Q: What surface does this minibinder cover on its target, a Pseudomonas DUF1824 family protein?

Target: MDTCQSFSTVEIKNLVFQHLCDCSPAQQVVFAACRVPFYACTRLRFGEPEDVLVVAELPNGILYFGEGDEGFGLGLPDGQGRLHCQGQYALALTQALSRAGFHR

Starting binder: PRRRSRRRRRLRSMIQAFPALRRFFRQAADFIASADPDDTEETAETVAAGLDLMAWIIEDMLEELQ

Structure prediction before any mutation:
């Protein structure tokens, strides 16, 4: 019996778009070029797994949205289909893109 | 009181997307108005990306209305 609902794909896309309004034009170009159809993935943080939603595949990392965090993060794939959290998570999209080297 | 109805959540999401889309259009218009006319290639790339992102969200909004 489900007592908590996850965000729908439409809700997450709308949230991503709201965050894009706070990104620079250069950051928007990068996101548009690297966005993917959203797919689920497992994030590992201190060995603790959590499901996240991949929204873009950047040259230097996988950009994901964490529903529990209600924010974005950057991860590196571990060769087994999981993402290792890189640094801070639960970021605004512009902050996550900046950490990936795409500064405002 | 919090409702977990999927229909209410989808309606709220669409309502929230409309102001963001309007903001995005305004930002794009401001970008074009202030763009250096000698940087036409960079301006075109930025506008094309913005149009792609707007089409992306508009397609989902249209699907929700159907």
């Amino acid at each position: 019996m489900d007592t908590c609902q996850s965000f729908s794909t439409v809700e997450i896309k709308n949230l991503v778009f709201q965050h894009l309004c706070d990104c620079s034009p250069a950051q928007q170009v990068v996101f548009a070029a690297c966005r993917v159809p959203f797919y689920a993935c497992t994030r590992l943080r201190f060995g603790e797994p959590e499901d996240v939603l991949v929204v873009a595949e950047l040259p230097n990392g996988i950009l994901y949205f964490g529903e529990g965090d209600e924010g974005f993060g950057l991860g590196l794939p571990d060769g087994q289909g999981r993402l290792h959290c890189q640094g801070q998570y639960a970021l605004a999209l512009t902050q996550a893109l900046s950490r990936a080297g795409f500064h405002r | 009181p919090r409702r977990r109805s999927r229909r209410r959540r989808r309606l709220r999401s669409m309502i929230q997307a409309f102001p963001a889309l309007r903001r995005f259009f305004r930002q794009a218009a401001d970008f074009i108005a202030s763009a250096d006319p000698d940087d036409t290639e960079e301006t075109a790339e930025t506008v094309a990306a913005g149009l792609d992102l707007m089409a992306w969200i508009i397609e989902d909004m249209l699907e929700e209305l159907q």

A: Its two helices cover a largely helical patch running from target Val10 to Phe38, with hydrophobic side chains bordered by charged ones. All structures and binding outcomes here are computed, not measured. Each step makes swaps in the best binder so far, the template.

Q: The first step is p.Phe24Ile+p.Asp60Phe. Phe24 touches target Phe17, Cys21 and Gln28, while Asp60 salt-bridges target Lys13. What is the net effect?

A: A large predicted loss in binding. No reliable pose emerges, and the swaps' effects cannot be separated.

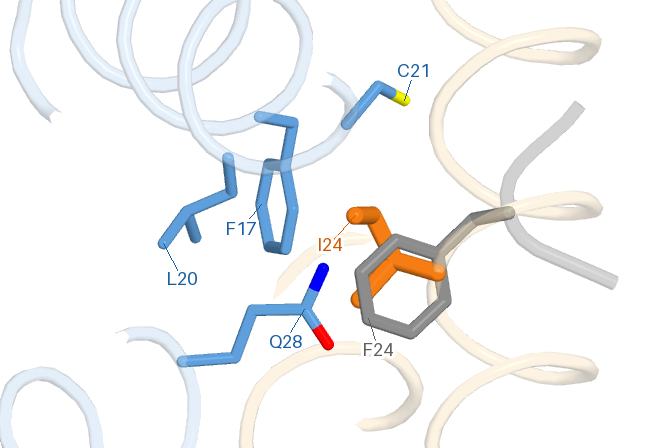
Position 24 in p.Phe24Ile, old side chain gray and new orange, with target Phe17, Leu20, Cys21 and Gln28 in blue. Only one of the repeated predictions is pictured each time, with dashes for its possible hydrogen bonds; the discussion ignores those that don't recur across predictions.

Q: Thr46 rests on target Pro25, and Glu64 on target Val10. Which way does p.Thr46Val+p.Glu64Gln shift affinity?

A: Upward, by prediction, making this the template. Both contacts persist. Losing a hydroxyl and a charge may suit these nonpolar partners, though neither swap is isolated.

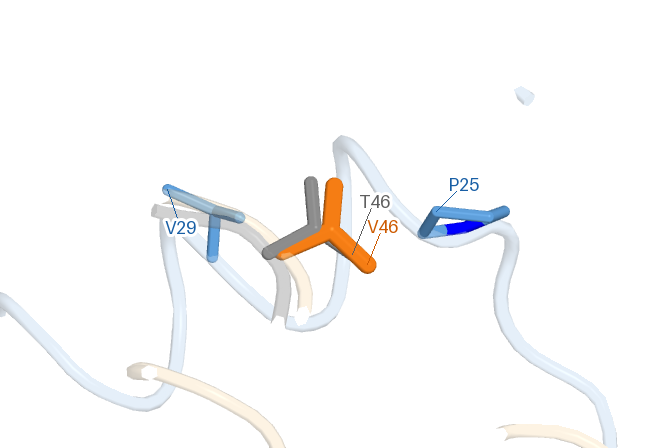
p.Thr46Val beside target Pro25 and Val29.

Q: What does p.Phe24Ile alone, replacing the ring against target Phe17, Cys21 and Gln28, mean for engagement?

A: Probably stronger engagement, and it is carried forward. Ile24 meets target Leu20 and Cys21. Binder Trp56 gains target Phe17, and binder Gln27 hydrogen-bonds to target Gln28, so the smaller side chain may let its neighbours settle.

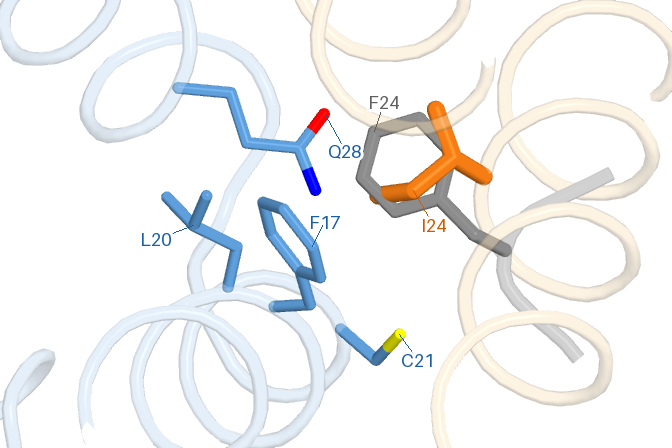
p.Phe24Ile with target Phe17, Leu20, Cys21 and Gln28.

Q: Gln16 grazes target Asn14 and Gln18, and Ile57 lies against target Phe17. How does p.Gln16Lys+p.Ile57Pro affect complex formation?

A: It is predicted to be strongly disfavoured, with no dependable pose. Proline plausibly disrupts the second helix, though the lysine may contribute.

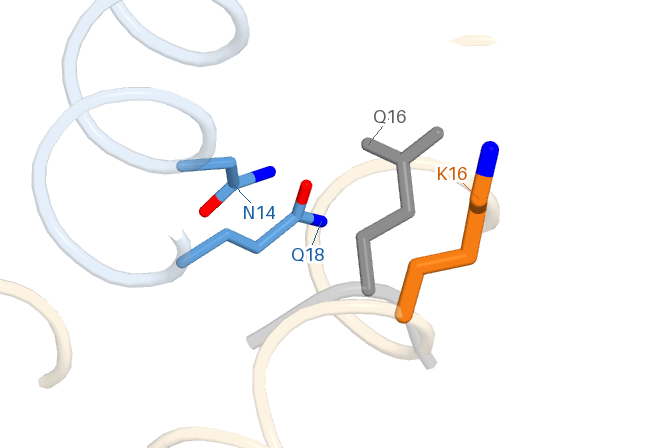
p.Gln16Lys near target Asn14 and Gln18.

Q: Pro19 makes no lasting target contact. Does p.Pro19Gly bind more tightly?

A: Yes, in the model, and it becomes the template. Gly19 makes no lasting contact either, but binder Gln16 gains a backbone hydrogen bond with target Gln18. Removing proline may relax the first helix.

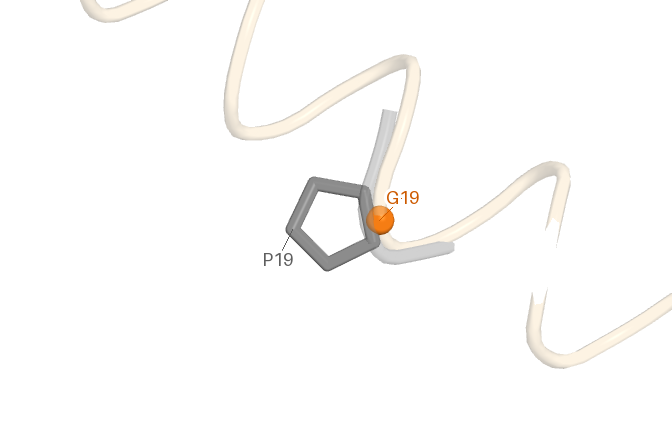
p.Pro19Gly, with no target residue close enough to draw.

Q: Ile24 touches target Cys21, while Asp60 pairs with target Lys13 and touches Phe17. True or false: p.Ile24Arg+p.Asp60Gly weakens binding.

A: True, predicted binding is far weaker. Arg24 reaches target Phe17, Cys21 and Gln28, but Gly60 only brushes target Val10 and Lys13, and the pose shifts. Crowding at 24 or the lost salt bridge could be responsible.

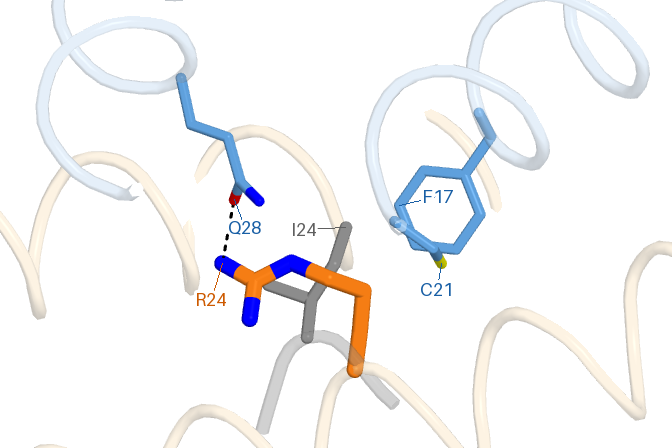
p.Ile24Arg with target Phe17, Cys21 and Gln28.

Q: Binder Phe31 covers target Pro25, and Leu53 meets target Leu20, Gln28 and Ala32. What is the net effect of p.Phe31Ala+p.Leu53Ile?

A: Essentially none is predicted, so the template stays. Ala31 loses target Pro25 and Ile53 loses target Ala32, suggesting those contacts are dispensable.

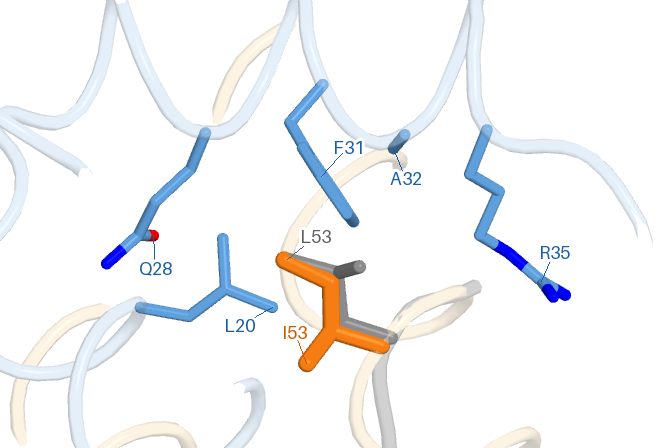
p.Leu53Ile with target Leu20, Gln28, Phe31, Ala32 and Arg35.

Q: Arg23 and Ile24 both touch target Cys21, and Arg23 salt-bridges target Asp22. Where does p.Arg23Phe+p.Ile24Thr send affinity?

A: Sharply downward, by prediction. Phe23 keeps target Cys21 but cannot pair with Asp22, Thr24 loses steady contact, and binder Gln27 loses its hydrogen bond to the Cys21 backbone. Any of these could matter.

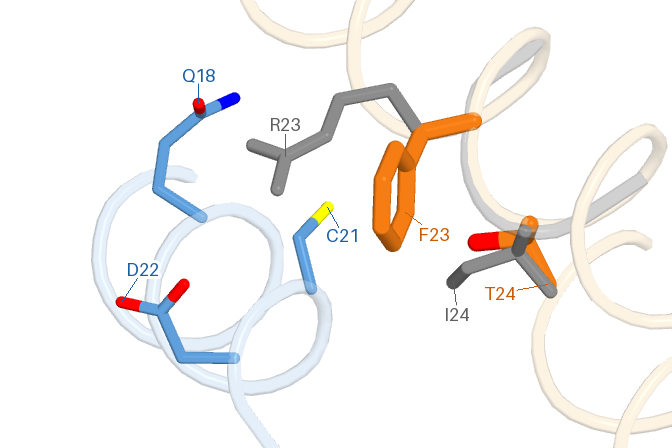
p.Arg23Phe+p.Ile24Thr near target Gln18, Cys21 and Asp22.

Q: Leu53 contacts target Leu20, Gln28 and Ala32, and Ile57 contacts target Phe17. How does engagement fare with p.Leu53Met+p.Ile57Leu?

A: It is probably much weaker. Met53 loses target Ala32. Leu57 keeps target Phe17, but binder Ala20 and Asp60 lose it, suggesting that shape matters here beyond hydrophobicity.

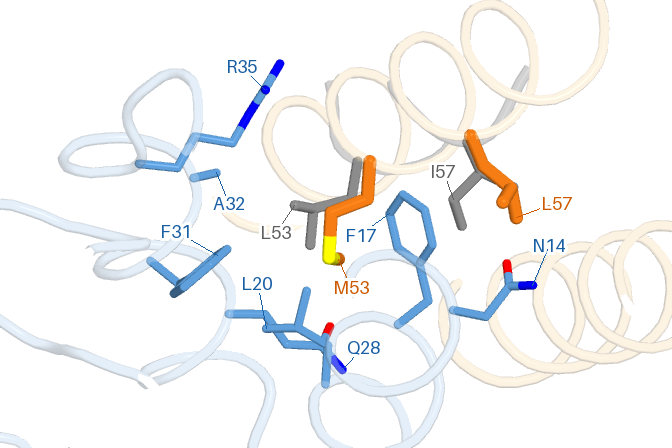
p.Leu53Met+p.Ile57Leu with target residues including Phe17, Leu20, Gln28 and Ala32.

Q: What does p.Ile57Met, at that same contact with target Phe17, do to complex formation?

A: It is predicted to be disfavoured. Met57 still touches the ring, while binder Glu63 loses a salt bridge to target Lys13. Flexible methionine may pack less firmly than branched isoleucine.

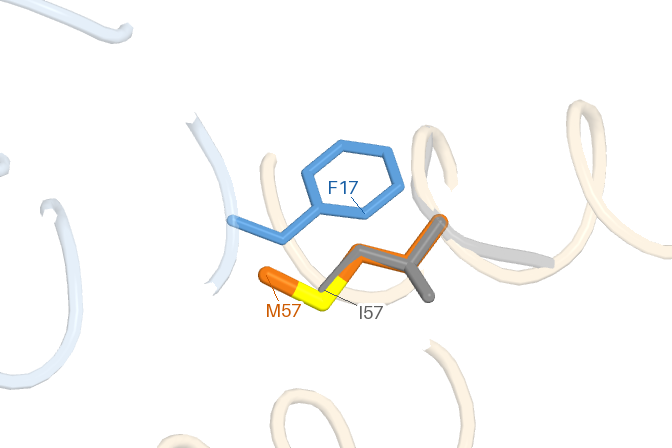
p.Ile57Met against target Phe17.

Q: Trp56 spans target Val16, Phe17, Phe31, Arg35 and Phe38, and Asp60 meets target Lys13 and Phe17. Does p.Trp56Ala+p.Asp60Tyr bind more tightly?

A: No, far less tightly in the prediction, with no credible pose. Removing the broad indole probably empties a hydrophobic site, though tyrosine's share is unknown.

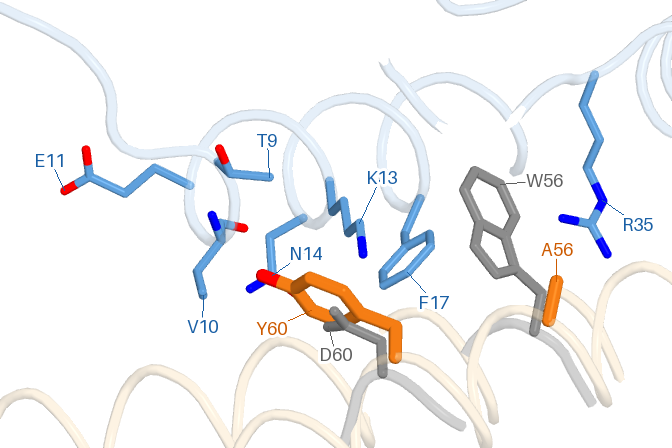
p.Trp56Ala+p.Asp60Tyr laid onto the template's pose, with target residues including Lys13, Phe17 and Arg35.

Q: True or false: p.Trp56Glu, replacing that same indole on its own, weakens binding.

A: True, the predicted loss is large. Glu56 salt-bridges target Lys13 and Arg35 and touches Phe17, but gives up target Val16, Phe31 and Phe38. Charge pairing apparently cannot replace that nonpolar cover.

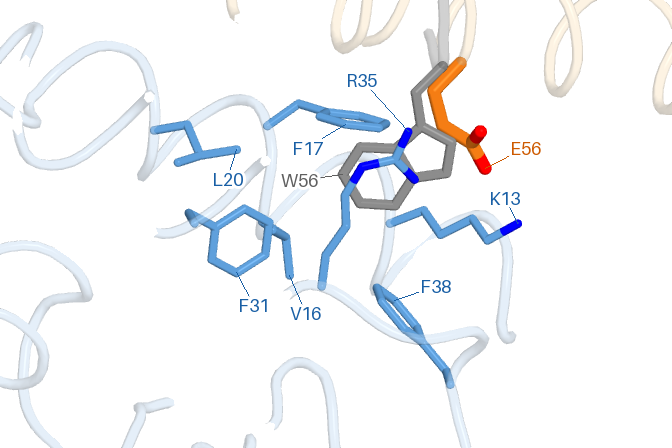
p.Trp56Glu with target Lys13, Val16, Phe17, Leu20, Phe31, Arg35 and Phe38.

Q: Asp60 pairs with target Lys13 and touches Phe17. What is the net effect of p.Asp60Glu?

A: No clear change is predicted, and the template stands. Glu60 keeps both partners, so the extra length seems to add little.

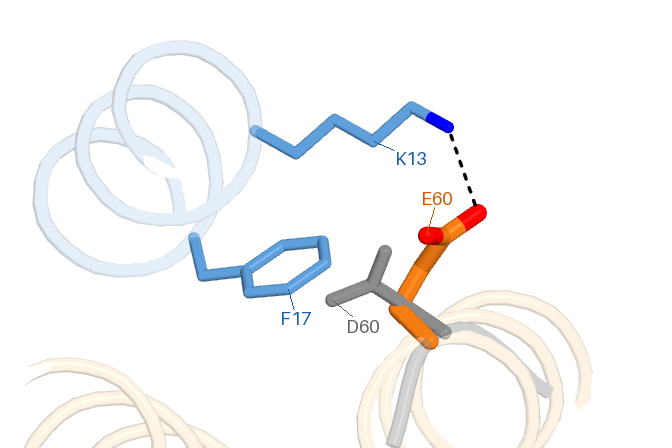
p.Asp60Glu with target Lys13 and Phe17.

Q: Glu45 skims target Val29, and Asp60 still meets target Lys13 and Phe17. Which way does p.Glu45Ala+p.Asp60Phe move affinity?

A: Upward; affinity likely rises, and both swaps join the template. Ala45 settles on target Val29, and Phe60 spreads over target Val10, Lys13, Asn14 and Phe17. Added packing may outweigh the lost salt bridges to Lys13, though the credit cannot be divided. Ile24 and Phe60, which fare badly together in the first step, now coexist, so the background evidently matters.

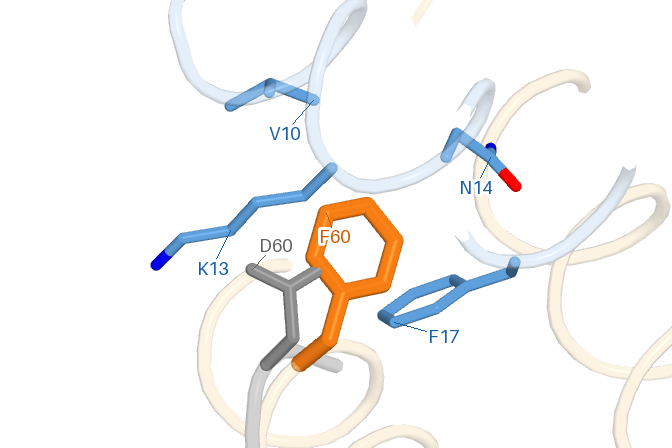
p.Asp60Phe with target Val10, Lys13, Asn14 and Phe17.

Q: Binder Phe31 touches target Pro25, and Ile57 touches target Phe17. What follows for engagement from p.Phe31Tyr+p.Ile57Met?

A: Probably no change, so neither swap is kept. Both contacts survive, and binder Ala17 also reaches target Phe17, perhaps because the changes preserve similar packing.

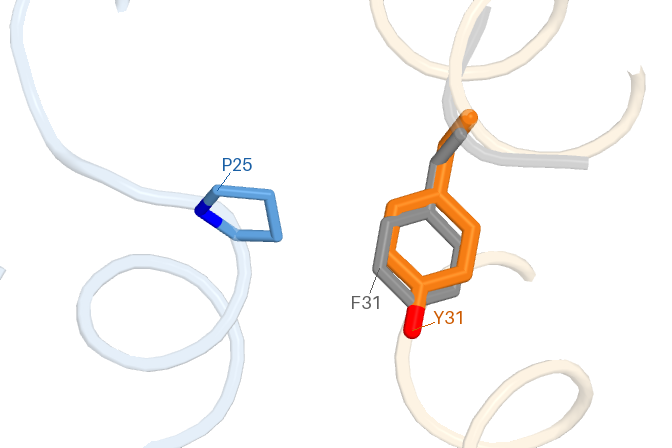
p.Phe31Tyr beside target Pro25.

Q: Ala49 sits against target Val29, and Phe60 covers target Val10, Lys13, Asn14 and Phe17. How does p.Ala49Pro+p.Phe60Leu affect complex formation?

A: It is predicted to be heavily disfavoured, and the pose becomes uncertain. Proline may distort the helix, and leucine offers less surface than phenylalanine.

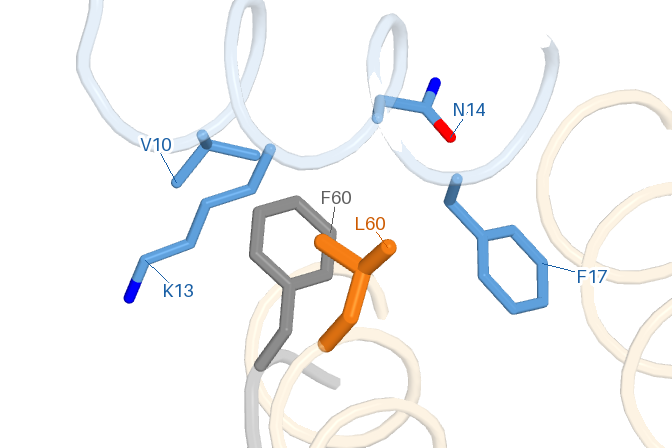
p.Phe60Leu with target Val10, Lys13, Asn14 and Phe17.

Q: With Ile57 on target Phe17 in the current template, does p.Ile57Met alone bind more tightly?

A: No, it is modelled as binding far less tightly. Met57 keeps its partner, but binder Arg23 loses target Asp22 and binder Val46 loses target Pro25, despite gains elsewhere. The contacts do not explain why methionine is tolerated alongside binder Tyr31.

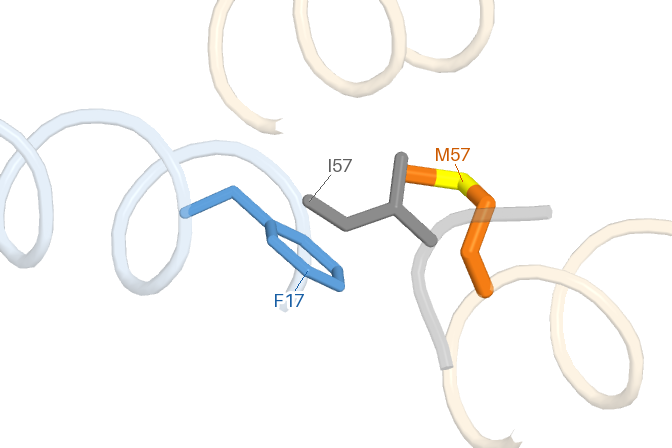
p.Ile57Met beside target Phe17.

Q: Ser34 has no stable target contact. True or false: p.Ser34Gly weakens binding.

A: False; predicted binding is about equal, and the template is unchanged. Gly34 also stays clear of the target, which probably explains the indifference.

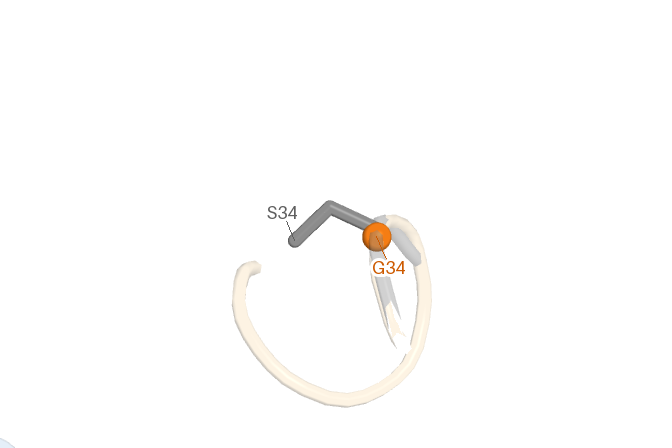
p.Ser34Gly, with no target residue near enough to show.

Q: Which design is best overall?

A: The one carrying p.Pro19Gly+p.Phe24Ile+p.Glu45Ala+p.Thr46Val+p.Asp60Phe+p.Glu64Gln. Its predicted binding is far better than the starting binder's, with a confidently modelled interface.

Final binder: PRRRSRRRRRLRSMIQAFGALRRIFRQAADFIASADPDDTEETAAVVAAGLDLMAWIIEFMLEQLQ

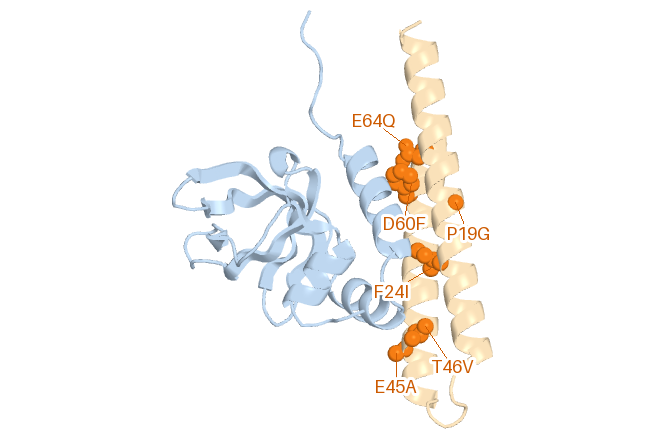
The final complex, target pale blue and binder pale orange, with side chains that differ from the start as orange spheres.

Q: What does this target want from a binder?

A: The predictions favor hydrophobic cover around target Phe17: binder Trp56 extending to target Val16, Phe31 and Phe38, branched Ile57 against the ring, and Phe60 reaching target Val10 and Lys13. Compact Ile24 suits target Cys21, and binder Leu53 lies over target Leu20. Small nonpolar Ala45, Val46 and Ala49 face target Pro25 and Val29, although the gains at 45, 46 and 60 come from paired swaps.

Around this core, the best model keeps salt bridges from binder Arg23 to target Asp22 and binder Asp52 to target Arg35, plus hydrogen bonds from binder Ser13, Gln16 and Gln27. Binder positions 31 and 34 appear tolerant. The predictions argue against proline in the contacting helices, a small or charged replacement for Trp56, polar residues at 24, and assuming that any similar hydrophobic residue can stand in for Ile57.